Binder substitutions at a strand edge of an ACT domain-containing protein

This site on an ACT domain-containing protein from Actinomycetes posed a mixed chemical problem. An exposed β-strand offered backbone hydrogen bonds, while the surface around it set aromatic rings beside charges of both signs. The binder was a 75-residue miniprotein. All structures, and the binding outcomes drawn from them, were computed rather than measured.

Target sequence: MADPTDLQPRLDETPLAVARYPAGWWPPATVTDFAALVVADDETTVILAEERLDELPTPAAAERGWRRITFPGPLPWEVVGFLADVAGRLAAARVPFTSMSGFTTDHVLVRAAQSETALAVLRGEPAPAMRPDVTNP

Starting binder sequence: GLEDFDAYIMSVIKDKKPSSAYLMKDKGKYIIEVNLAKSKLKELLAKIKASAEKKGYKVEIKKVGDFYFVEITKK

In the starting model, the binder's first strand paired with the target's, with Ala21, Leu23 and Lys25 making backbone hydrogen bonds to target Val39, Leu37 and Ala35, respectively. The binder's first helix lay against target Trp26, Pro27, Thr32 and Phe34, and its later strands met target Phe103. Each round was built on and compared with the reference, the best design so far.

Round 1 introduced I13W+K14L, and predicted affinity fell sharply. Binder Ile13 and Lys14, both in the first helix, had packed against target Trp26, but the variant could not be placed reliably. A bulky tryptophan may have crowded that ring, or leucine may have replaced lysine poorly; the effects could not be separated.

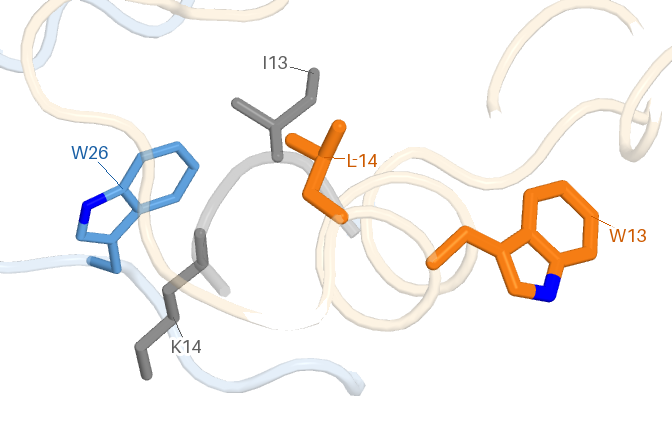
I13W+K14L laid onto the earlier pose near target Trp26, with old side chains in gray, new ones in orange and target residues in blue. These views use one predicted model apiece and draw its polar contacts as dashes; the text goes by what most predictions agree on, which may be fewer bonds.

In round 2, modelled binding after L23I moved neither up nor down. Binder Leu23, midway along the pairing strand, had rested on target Phe34. Isoleucine kept that contact and the backbone bond to target Leu37, and also packed against Leu37. This nonpolar patch apparently accepted either isomer.

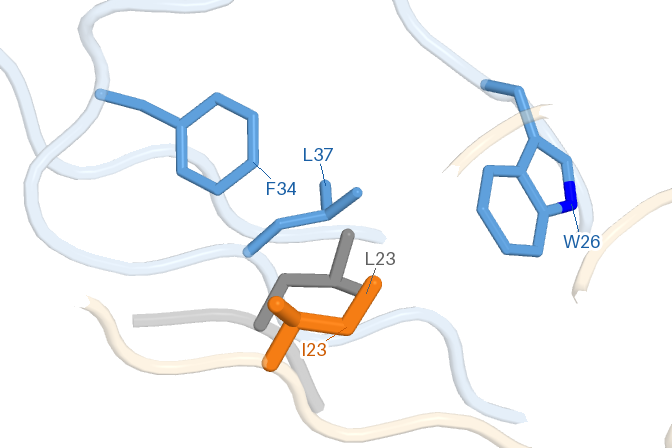
L23I with target Trp26, Phe34 and Leu37.

With S20W in round 3, predicted affinity held. Binder Ser20, early in the first strand, had only grazed target Val39 and Ala40. Tryptophan packed on Ala40, but this peripheral contact seemed to add little.

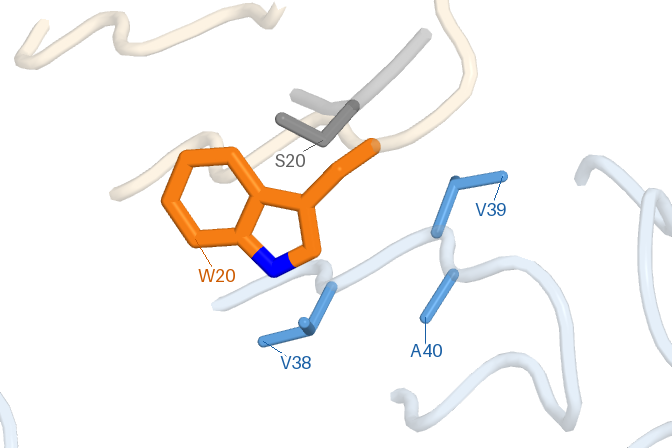
S20W with target Val38, Val39 and Ala40.

In round 4, D26N kept computed binding steady. Binder Asp26, at the end of the first strand, had formed salt bridges with target Arg10 and Arg68 and packed on His107, while lying near the like-charged Asp12. Asparagine made no persistent contact, and binder Lys25 left target Phe34. The lost attractions may have been offset by relieved repulsion, since binder Lys27 also no longer sat near target Arg10.

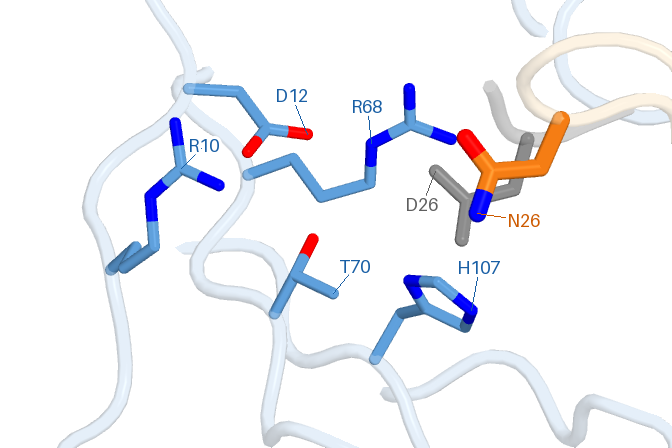
D26N with target Arg10, Asp12, Arg68, Thr70 and His107.

Round 5 tested L23Y, which gave a much worse predicted binder. Where binder Leu23 had packed on target Phe34 and paired with Leu37, tyrosine yielded no dependable complex. Its larger, hydroxyl-bearing ring probably did not fit a space that suited leucine and isoleucine.

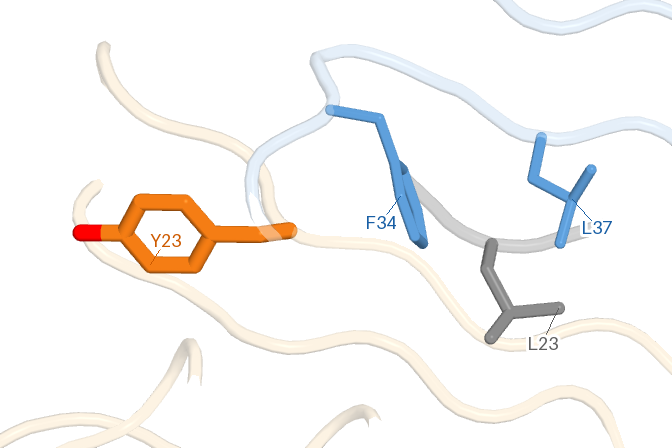
L23Y laid onto the earlier pose, with target Phe34 and Leu37.

In round 6, the effect of S20I+K25E on modelled binding was a large reduction, and the binding geometry became uncertain. Binder Ser20 had been marginal, whereas Lys25 had formed a salt bridge with target Asp33, packed on Phe34 and hydrogen-bonded to Thr32, Ala35 and Arg68. Placing a negative charge beside Asp33 was a plausible cause, although neither substitution was tested alone.

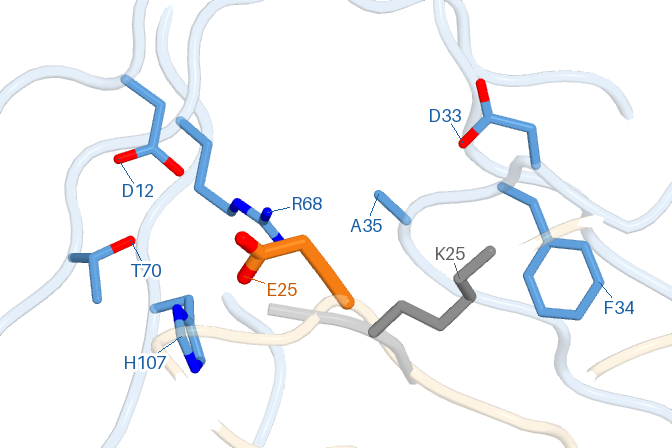
K25E laid onto the earlier pose, with target Asp33, Phe34, Ala35 and Arg68.

Round 7 introduced A21V, and predicted affinity was neither raised nor lowered. Like the alanine in this strand position, binder Val21 packed on target Trp26 and kept the backbone bond to Val39. It also packed against Val39, suggesting that there was room for a branched side chain but little need for one.

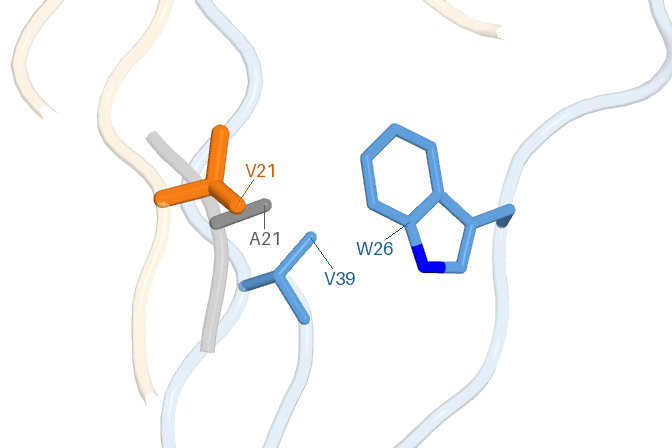
A21V with target Trp26 and Val39.

In round 8, modelled binding after D26G moved downward. Glycine removed the binder side chain that had engaged target Arg10, Arg68 and His107, and no convincing complex emerged. Because asparagine had given up those contacts without penalty, the likelier explanation was that glycine loosened the end of the pairing strand.

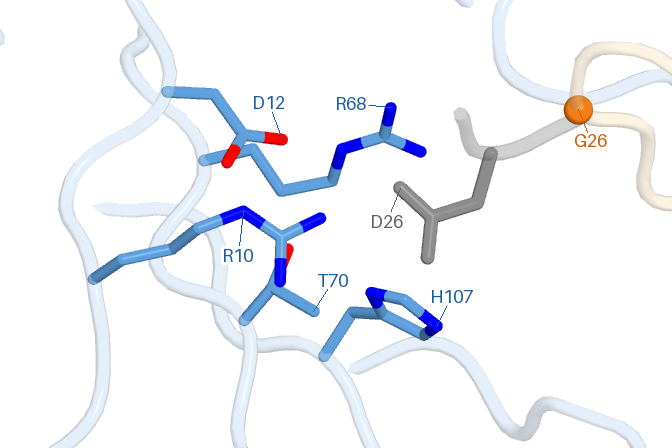
D26G laid onto the earlier pose, with target Arg10, Asp12, Arg68 and His107.

With L23A in round 9, predicted affinity fell. The variant lacked a reliable binding arrangement, and a methyl group presumably could not cover target Phe34 as binder Leu23 had. Together with the isoleucine and tyrosine results, this pointed to a need for a medium-sized aliphatic side chain.

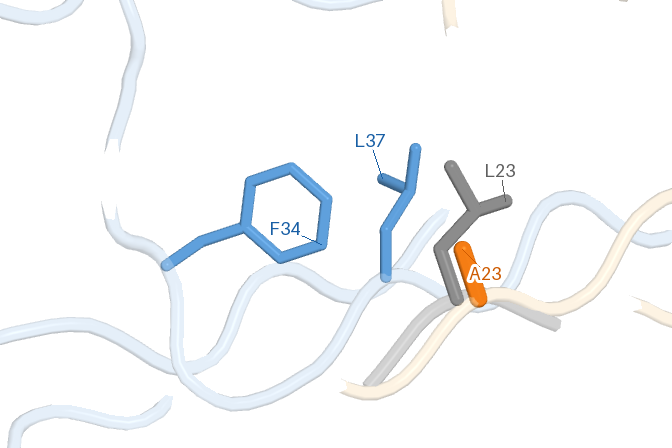
L23A with target Phe34 and Leu37.

In round 10, M10P+K25D greatly lowered computed binding, and the variant's position on the target was unresolved. Binder Met10 had packed on target Pro27 and Phe34 from the first helix, which proline would be expected to distort. Aspartate also reversed the charge that binder Lys25 had presented to target Asp33. Either change could have been responsible.

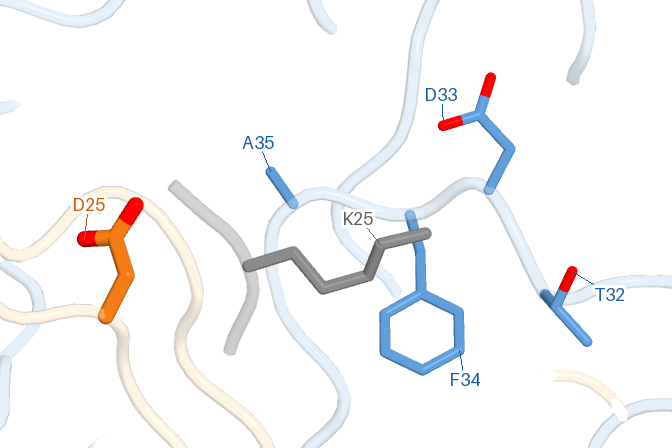
K25D laid onto the earlier pose, with target Thr32, Asp33, Phe34 and Ala35.

Round 11 tested V64I, with no change in predicted binding. Binder Val64, in the third strand, had only brushed target Trp77, and isoleucine made no lasting contact. The position appeared too remote for an added methylene to matter.

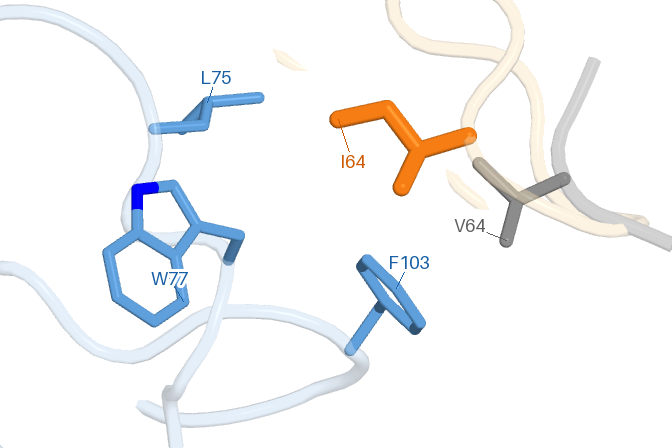
V64I with target Leu75, Trp77 and Phe103.

In round 12, the effect of I31S on modelled binding was an improvement. Binder Ile31, in the second strand, had made only glancing contact with target Phe103, and serine lay just as lightly against Gly102 and Phe103. New packing appeared elsewhere, with binder Met10 on target Leu37, Met24 on Ser101 and Lys25 on Asp33. The smaller side chain may have let the binder settle closer. This variant became the reference.

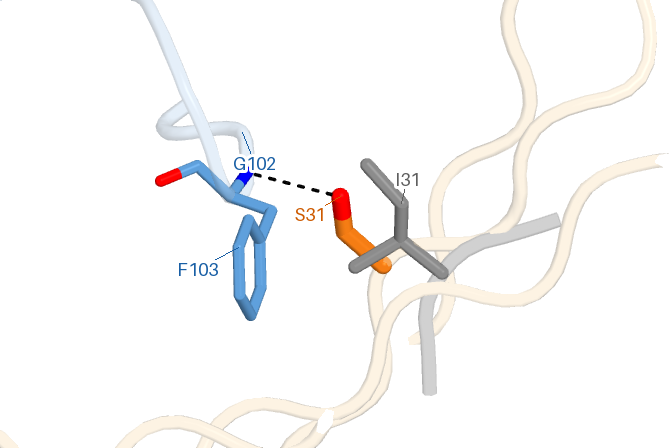
I31S with target Gly102 and Phe103.

Round 13 introduced K14Y, and predicted affinity was lowered substantially. Binder Tyr14 packed on target Trp26 from the helix, as lysine had. Binder Pro18, Ala21 and Leu23 gained packing on target Trp26, Val39 and Leu37, respectively, while Lys25 stopped packing on Asp33. These contacts did not explain so large a loss.

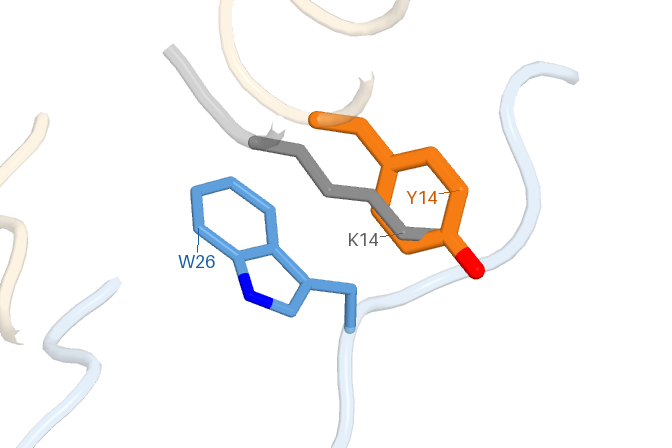
K14Y with target Trp26.

In round 14, modelled binding after E71R moved downward. Binder Glu71, in the fourth strand, had packed on target Phe103, and arginine reached both Phe103 and Thr104. However, binder Met10 left target Leu37, and Lys25 lost its packing and salt bridge with Asp33. The longer, oppositely charged side chain may have shifted the binder at the expense of distant contacts.

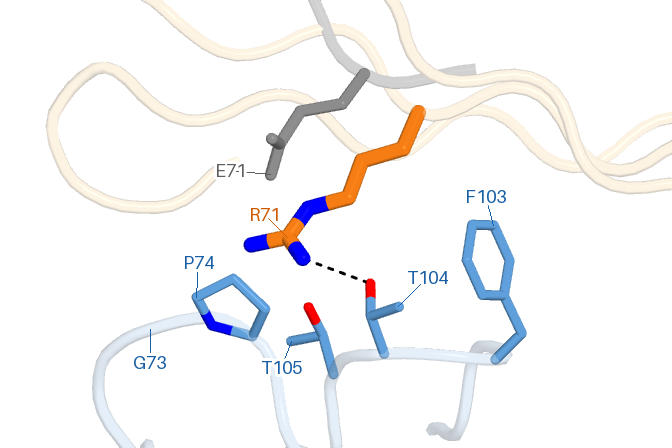
E71R with target Pro74, Phe103, Thr104 and Thr105.

With D26H in round 15, predicted affinity rose. Binder His26 gave up the aspartate's salt bridges to target Arg10 and Arg68, but hydrogen-bonded to Asp12 and packed on Arg68, Thr70 and His107. The gain came even though binder Lys25 lost its salt bridge and packing with target Asp33. Since asparagine had been neutral and glycine detrimental, the benefit probably came from the ring's packing and hydrogen bonding rather than from charge removal alone. This variant, which retained I31S, became the reference.

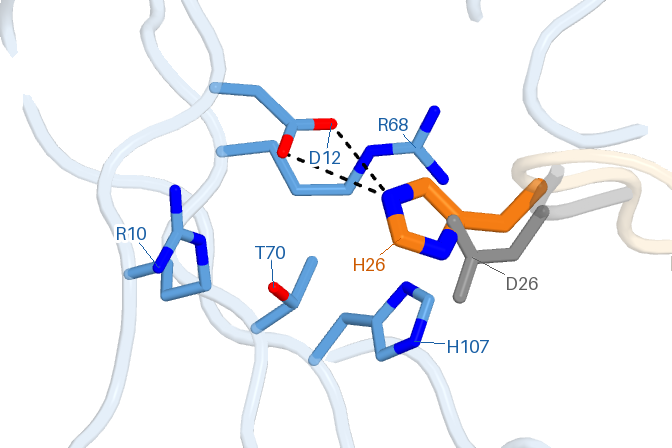
D26H with target Arg10, Asp12, Arg68, Thr70 and His107.

In round 16, D6V+K27E raised computed binding. Binder Asp6, in the first helix, had packed on target Thr32, which valine scarcely reached. In the loop after the first strand, binder Lys27 had been near the like-charged target Arg10, and glutamate made no stable contact. Binder Lys25 regained its salt bridge with target Asp33, His26 gained a hydrogen bond to Thr70, and Tyr30 gained one to the Thr32 backbone. Meanwhile, binder Met10 left target Pro27, and Lys25 lost its contacts with Thr32 and Phe34. Relief of repulsion may have helped, but neither substitution could be credited individually. Both were carried forward.

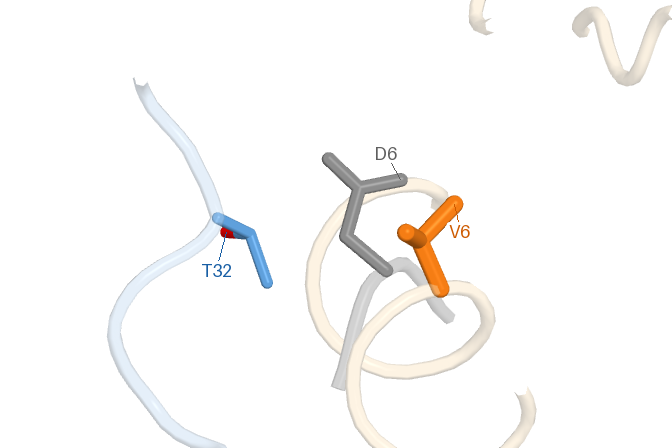
D6V with target Thr32.

The best design overall therefore combined D6V+D26H+K27E+I31S. It was predicted to bind far better than the starting design, with a confidently modelled interface.

Final binder sequence: GLEDFVAYIMSVIKDKKPSSAYLMKHEGKYSIEVNLAKSKLKELLAKIKASAEKKGYKVEIKKVGDFYFVEITKK

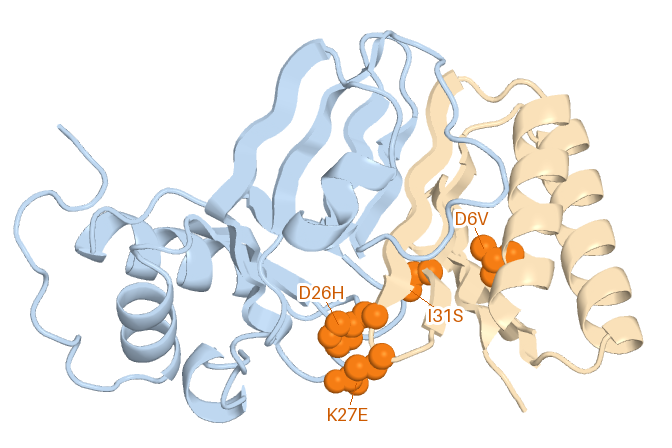
The whole final complex, with the target in pale blue, the binder in pale orange and the side chains that differ from the start as orange spheres.

Taken together, the predictions favored a binder strand paired with target Ala35, Leu37 and Val39. Along it, they favored alanine or valine at binder position 21, leucine or isoleucine at 23 against target Phe34, and histidine at 26 among target Asp12, Arg68, Thr70 and His107. Binder Tyr22 and Met24, never varied, packed on target Val38 and the Met100 to Gly102 stretch, respectively. Lys25 faced target Asp33, although that salt bridge was not essential in every variant. On one flank, binder Met10 and Tyr30 covered target Phe34, and Ile13 and Lys14 covered Trp26. On the other, binder Glu60, Lys62, Phe69 and Glu71 surrounded target Phe103. Serine was preferred to isoleucine at binder position 31, where it ultimately hydrogen-bonded to the Phe103 backbone, and Val6 and Glu27 were favored as a pair.

The predictions argued against tyrosine or alanine at binder position 23, glycine at 26, tyrosine at 14 and arginine at 71. They also disfavored acidic residues at 25, proline at 10 and I13W+K14L, though only on evidence from paired substitutions. Added bulk at the peripheral positions 20 and 64 brought no predicted gain.